Scientist: The design is an antibody Fv against a cytoplasmic thioredoxin from budding yeast.

Target: MAVTQIFSLPDFNEAITQKGVVVLDFYSPICAPCEVVSPLYEKLSQKYPDAKFYKINGYEEPGSSMQASINVVWWPTFVILVDGQEQWRAKIPNPPQQFPTQELDDNLSKIFS

Starting design: VH: EVQLQQSGPELVKPGASVKISCKASGYIFTWYSIHWVKQSHGKSLEWVGYTRPLNEKSGYNQKFKSKATLTLDNSSRTAYMELRSLTSEDSAVYYCVRDDVQKPGNPFAYWGQGTTLTVSS VL: DIKMTQSPSSMYASLGERVTITCKASQGNTIGFSWFQQKPGKSPKTLIYRASILEDGVPSRFSGSGSGQDYSLTISSLEYEDMGIYYCLQSGENSATFGAGTKLELK

This is the structural model for those sequences.
Amino acid sequence: MAVTQIFSLPDFNEAITQKGVVVLDFYSPICAPCEVVSPLYEKLSQKYPDAKFYKINGYEEPGSSMQASINVVWWPTFVILVDGQEQWRAKIPNPPQQFPTQELDDNLSKIFS
Amino acid sequence: EVQLQQSGPELVKPGASVKISCKASGYIFTWYSIHWVKQSHGKSLEWVGYTRPLNEKSGYNQKFKSKATLTLDNSSRTAYMELRSLTSEDSAVYYCVRDDVQKPGNPFAYWGQGTTLTVSS
Amino acid sequence: DIKMTQSPSSMYASLGERVTITCKASQGNTIGFSWFQQKPGKSPKTLIYRASILEDGVPSRFSGSGSGQDYSLTISSLEYEDMGIYYCLQSGENSATFGAGTKLELK
């Protein structure tokens, strides 16, 4: 399952209010940790096909407004929602850890167990 | 602490080239970009471009694309700016600047001390 | 290319006075908007990023505001150490445009 990029506020609102498991990646195209996690995030979207994976470019509008609306203050930040309710989020540090998506994977595994 | 130590002042003749260095310490070099900024006549600031050590990508202000070459050496944690075909209009103070890529807005957080270039015949 | 108009080019102000410096950008991008201070003989220092967020260690008398094309930097009560040149910057993924600067001198 491919990661879907969100380019509009209506699509964002639809994504975060839908039923099921939703994962968000707030990133910047000039952020080195974001470049490292991007292919790993894609792999997780294939590992969890029953979740919907999105990415939002926070360094341009309207993505900047989207990240502000849920108080995202760091790149990259992952968020998990279930049935429109936030269950978990994490900032990915700079420099990233050896397995920078491990905590996201663990939380998704717990949800689908 | 983050530090950017630039090479010393340069006095060069028109037509020559010069290579200014910026040595970084106090952080992991590969995870942040280095930008270069020209200050003319103690006032006018112009962005020259950047280098990104992680993927060795460089980007340029179109105005400086034929004038400047931005490179880096990851092993010595040093960024370089080469200026070629120098004229008196290239006389300026040049700064290297590290950004803060994880913060929204990507602020220019840390500035080197500046390198004065004087081009005179 | 973004054109940046910074006003005034210079000004005199008294200790304790409220000082406001403005920038108008031809294309607005608030997330990449920042303010810098350069004291005589020193490198520029970032004061504010994302139009209104103070960098660590910047005194609270400094504040930034604005969105779209119009931005301002305010010093609520001028102190002696605030003399210098102030610059705005609007940056993006592959661009950065500085204002022309405002020289602030003690009256």

How does it sit?

Colleague: Structures and effects on binding are all computed predictions, not measurements. Numbering is sequential along each chain, and residues without a VH or VL label are the target's.

VH Trp31 lies against Ala32, Pro33, Val36 and the Asn94 to Pro96 loop, and both its backbone and VH Tyr32 hydrogen-bond to Asn94. Glu35 takes a salt bridge from VH Arg52 and a hydrogen bond from VH Asn55. CDR-H3 reaches Cys31, Tyr59 and Val73 to Trp75, while VL touches Pro29, Ile30 and Tyr59.

Scientist: With VH N55S and VL E93I, does the binder attach better?

Colleague: No, it is predicted to attach far less well. VH Asn55 hydrogen-bonds to Glu35, and VL Glu93 rests on Pro29 and Ile30. Serine may be too short to reach Glu35, but the candidate has no reliable placement in which to check.

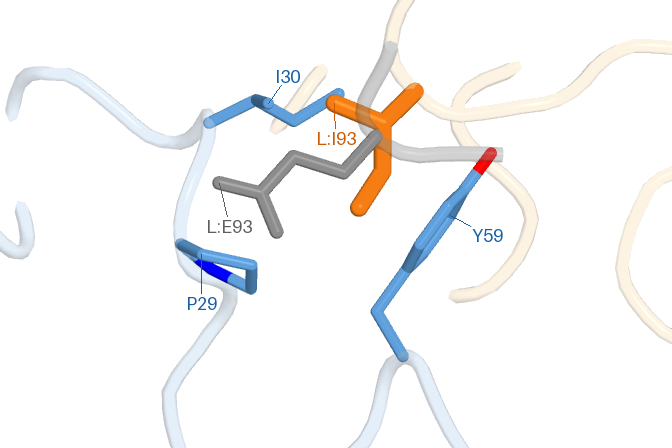
VL E93I near Pro29, Ile30 and Tyr59, with the old side chain gray, the new one orange and target residues blue. In every panel, a dashed line is a polar contact in that particular model; the text counts only contacts that most of the models share.

Scientist: Is binding preserved with VH Q102E and G105N?

Colleague: No, predicted binding is greatly reduced, and the pose becomes uncertain. VH Gln102 lies on Trp74 and Trp75, pairing backbones with the latter, while VH Gly105 grazes Tyr59 and Trp75. A charge beside those rings, or a side chain replacing glycine, could upset the loop.

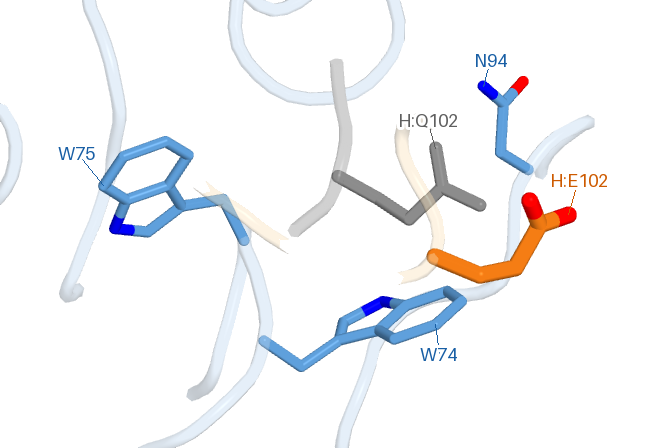
VH Q102E, laid onto the earlier design's pose, with Trp74, Trp75 and Asn94.

Scientist: Which way does binding move with VH W31L and V101I?

Colleague: Sharply downward in the prediction, with no convincing pose. Leucine probably cannot cover the proline-rich patch that VH Trp31 spans, though enlarging VH Val101 against Cys31 may also cost something.

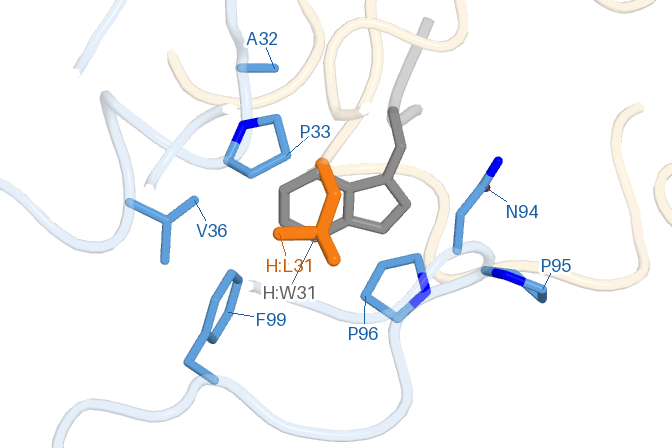
VH W31L among Ala32, Pro33, Val36 and Asn94 to Pro96.

Scientist: Does it attach better after VH Y32H and R52Y?

Colleague: No, it is expected to attach much less well, and its position is unresolved. Tyrosine cannot replace the salt bridge from VH Arg52 to Glu35, and histidine may not reach Asn94 as VH Tyr32 does. Either could be responsible.

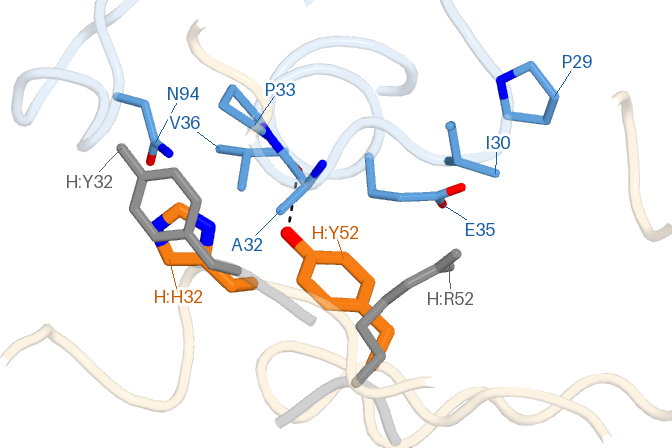
VH R52Y and Y32H with Ile30, Glu35 and Asn94.

Scientist: Is binding preserved with VL G92D and E93R?

Colleague: No, modelled binding falls steeply, leaving no trustworthy pose. VL Gly92 only brushes Tyr59, and VL Glu93 lies on Pro29 and Ile30. Charges are rearranged beside a largely nonpolar surface, but the contacts do not reveal the cause.

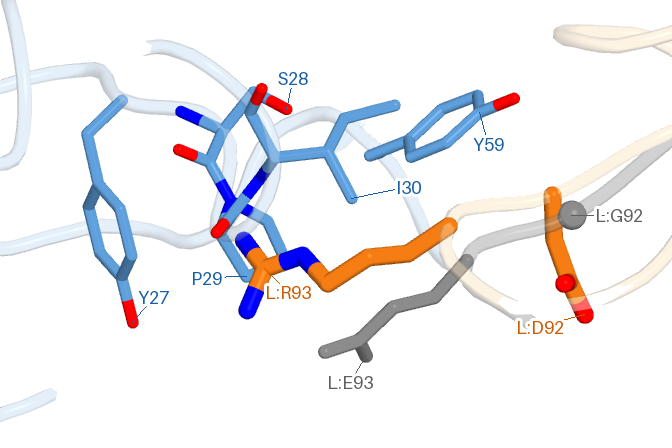
VL E93R and G92D, laid onto the earlier design's pose, near Pro29, Ile30 and Tyr59.

Scientist: What direction does binding take with VH S33N and VL G92R?

Colleague: Upward: predicted binding improves, and this becomes the working design. VH Ser33 has no lasting contact, whereas the longer asparagine hydrogen-bonds to the backbone of Ile30. VL Arg92 merely skims Tyr59, as glycine does. The new bond is the likelier explanation, though neither substitution is tested alone.

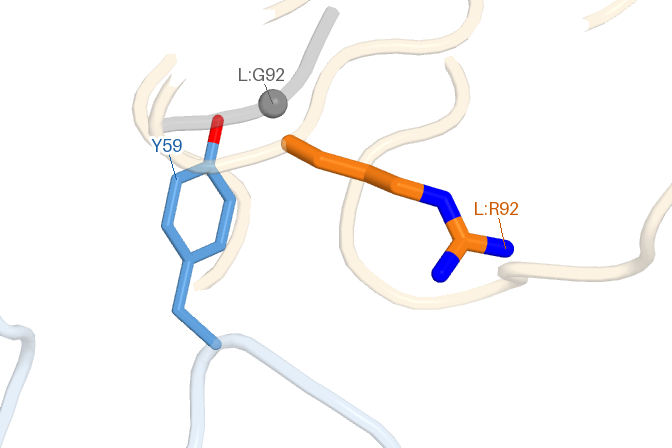
VL G92R beside Tyr59.

Scientist: Do VH R52S and L54N make it attach better?

Colleague: No, predicted attachment is far poorer, with no dependable pose. In the working design, VH Arg52 bonds to the Pro29 backbone, leans on Ile30 and pairs with Glu35, while VH Leu54 covers Ala32 and Glu35. Small polar replacements would give up both charge and nonpolar cover.

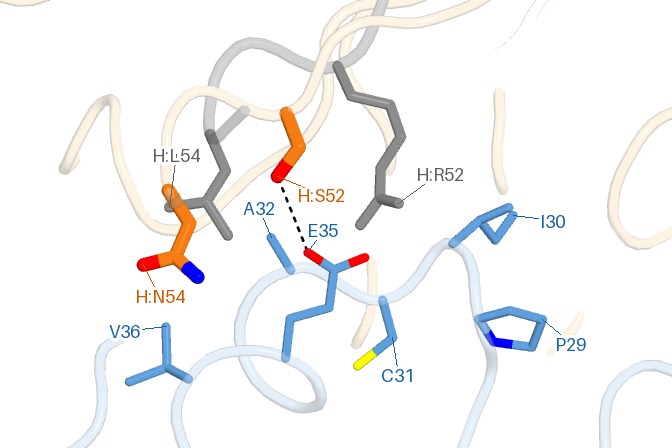
VH L54N and R52S with Pro29, Ile30, Ala32 and Glu35.

Scientist: Is binding preserved with VH Y32F and N106F?

Colleague: No, it is predicted to be reduced. VH Phe32 still touches Asn94 but lacks the hydroxyl to bond with it. VH Phe106 adds Ile30 to the asparagine's contact with Tyr59. Meanwhile VH Trp31 shifts toward Ile92, losing Ala32, Val36 and its backbone bond to Asn94. The added packing apparently fails to repay those losses.

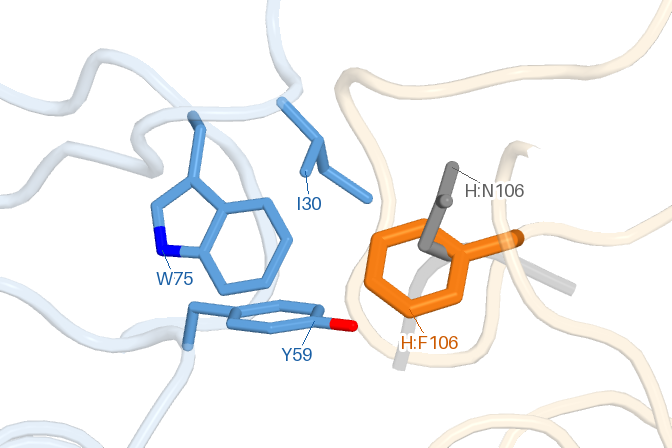
VH N106F with Ile30, Tyr59 and Trp75.

Scientist: Which way does it go with VH N106G and VL E93I?

Colleague: Downward: computed binding deteriorates. VL Glu93 touches Pro29 and sits near the like-charged Glu60. Isoleucine removes that repulsion and lies against Pro29, Ile30, Tyr59 and Glu60. But VH Gly106 lets go of Tyr59, and VL Ser91 loses its hydrogen bond to that ring's residue. Weaker support around Tyr59 may outweigh the gain.

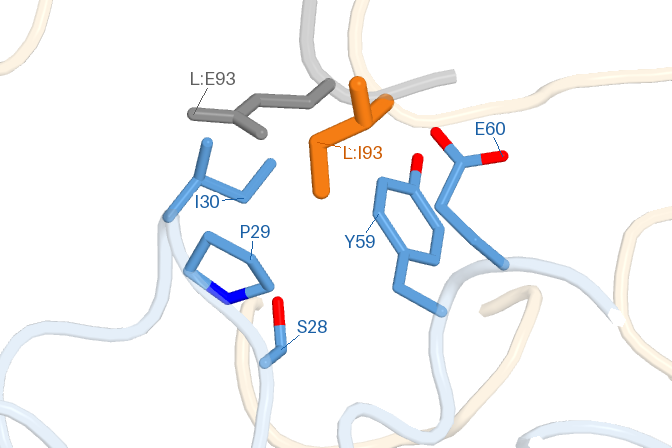
VL E93I with Pro29, Ile30, Tyr59 and Glu60.

Scientist: After VH G105P and N106D, does it attach better?

Colleague: No, it is modelled to attach less well. VH Pro105 only grazes Tyr59, and VH Asp106 loses the asparagine's hold on it. VH Trp31 again slips from Ala32 and Val36, and its backbone bond to Asn94 passes to VH Ile28. Stiffening and charging this turn may disturb the wider fit.

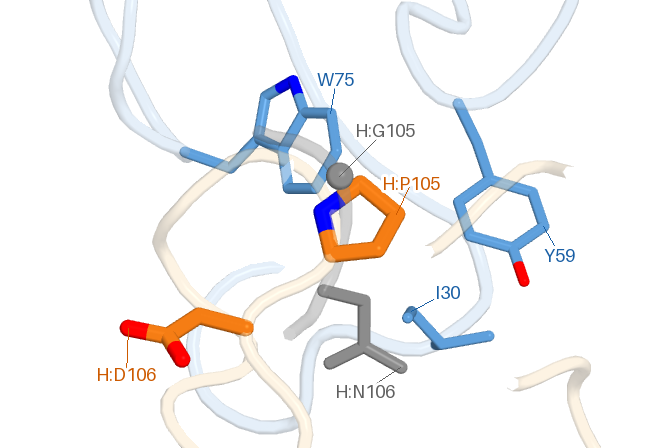
VH G105P and N106D near Ile30, Tyr59 and Trp75.

Scientist: Is binding preserved with VH R52I and N55V?

Colleague: No, predicted binding is heavily reduced. VH Ile52 keeps touching Ile30 but loses the Glu35 salt bridge and the Pro29 backbone bond. VH Val55 cannot hydrogen-bond to Glu35 either, and contacts with Asn94 loosen. This suggests Glu35 needs polar partners.

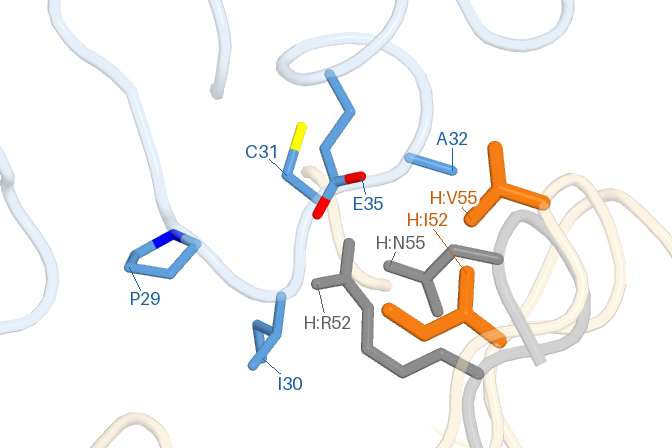
VH R52I and N55V with Pro29, Ile30 and Glu35.

Scientist: What is the direction with VL N29F and E93I?

Colleague: Strongly upward in the prediction, making this the working design. VL Asn29 hardly meets Tyr59, whereas phenylalanine rests against Glu61. VL Ile93 covers Pro29, Tyr59 and Glu60 without the glutamate's repulsion, and VH Leu54 gains Val36. Isoleucine looks well suited here, but it also appears in two weaker candidates, so the result depends on the accompanying substitution.

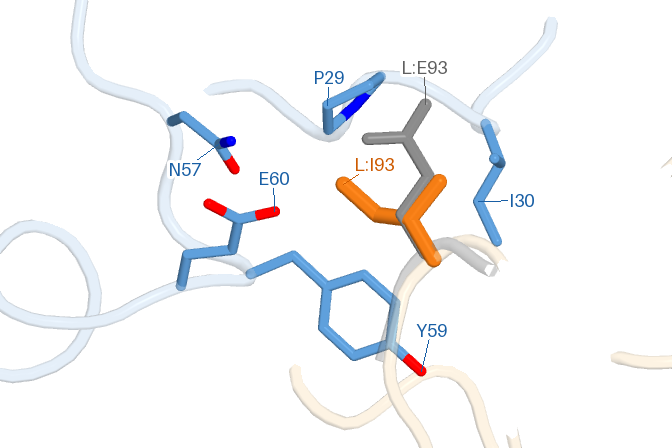
VL E93I with Pro29, Asn57, Tyr59 and Glu60.

Scientist: Does it attach better with VH V101P and P104V?

Colleague: Yes, it is predicted to attach better, and both carry forward. VH Pro101 keeps the Cys31 contact. VH Val104 retains Val73, Trp74 and Trp75, adds Gln67, and forms a backbone hydrogen bond with Val73, plausibly because valine has the amide hydrogen that proline lacks. VH Gln102 also gains Pro33 and a further bond to the Trp75 backbone. The new proline may help shape the loop.

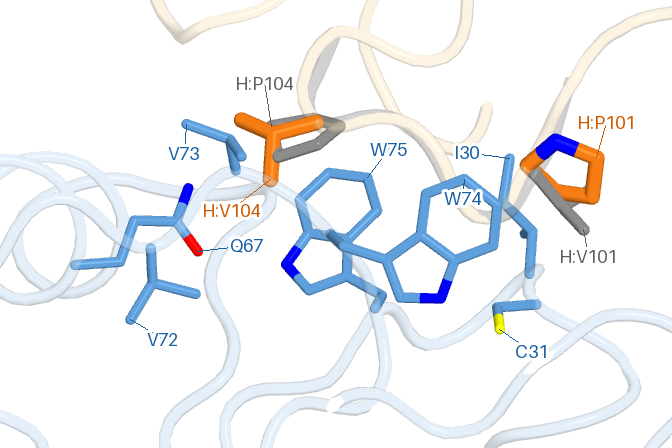
VH P104V and V101P with Cys31, Gln67 and Val73 to Trp75.

Scientist: Is binding preserved with VH Y32G and N33G?

Colleague: No, it is expected to drop sharply, and no clear pose remains. The side chains that bond to Asn94 and the Ile30 backbone both disappear, and adjacent glycines may also slacken CDR-H1.

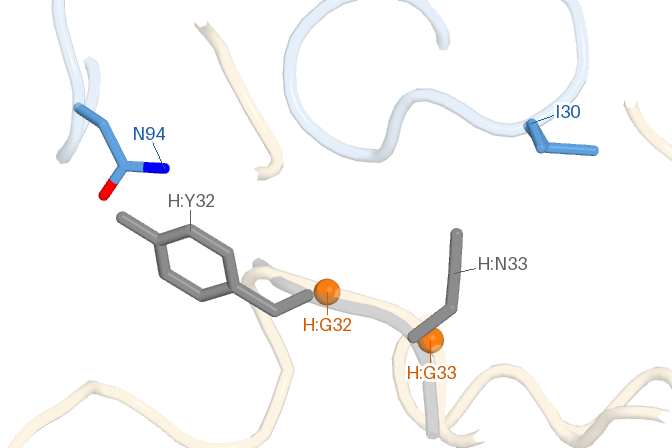
VH Y32G and N33G, laid onto the earlier design's pose, with Ile30 and Asn94.

Scientist: Which design is best overall?

Colleague: The one carrying VH S33N, V101P and P104V with VL N29F, G92R and E93I. Its modelled interface is confident, and predicted binding is far better than at the start, although VL Phe29 is no longer among its clear contacts.

Final design: VH: EVQLQQSGPELVKPGASVKISCKASGYIFTWYNIHWVKQSHGKSLEWVGYTRPLNEKSGYNQKFKSKATLTLDNSSRTAYMELRSLTSEDSAVYYCVRDDPQKVGNPFAYWGQGTTLTVSS VL: DIKMTQSPSSMYASLGERVTITCKASQGFTIGFSWFQQKPGKSPKTLIYRASILEDGVPSRFSGSGSGQDYSLTISSLEYEDMGIYYCLQSRINSATFGAGTKLELK

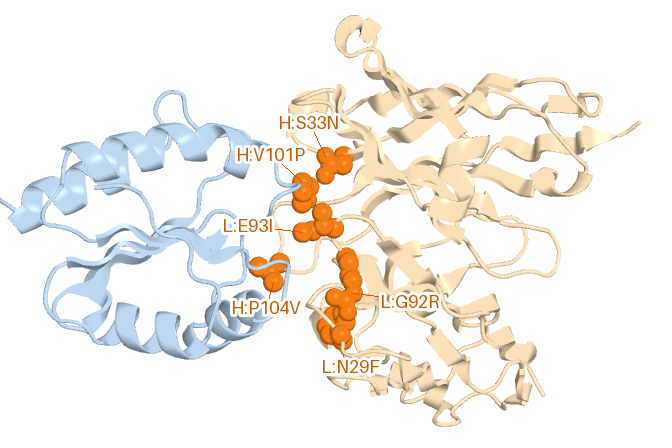
The whole final complex, with the target pale blue, the binder pale orange and side chains that differ from the start as orange spheres.

Scientist: What does this target want from a binder?

Colleague: Every substitution comes in a pair, so individual preferences are inferences. The predictions favor a broad aromatic at VH 31 over the proline-rich patch, tyrosine at VH 32 for Asn94, and asparagine at VH 33 for the Ile30 backbone. Glu35 is best served by arginine at VH 52 and asparagine at VH 55, with leucine at VH 54 alongside.

Along Val73 to Trp75, they favor neutral glutamine at VH 102 and a nonpolar residue with a free backbone amide at VH 104. Around Tyr59, they favor keeping VH Gly105 and Asn106, with isoleucine at VL 93 paired with phenylalanine at VL 29.

They argue against stripping Glu35 of polar partners, shrinking the CDR-H1 aromatics, putting acids near Glu60 or at VH 102 and 106, and trading established hydrogen bonds for extra bulk.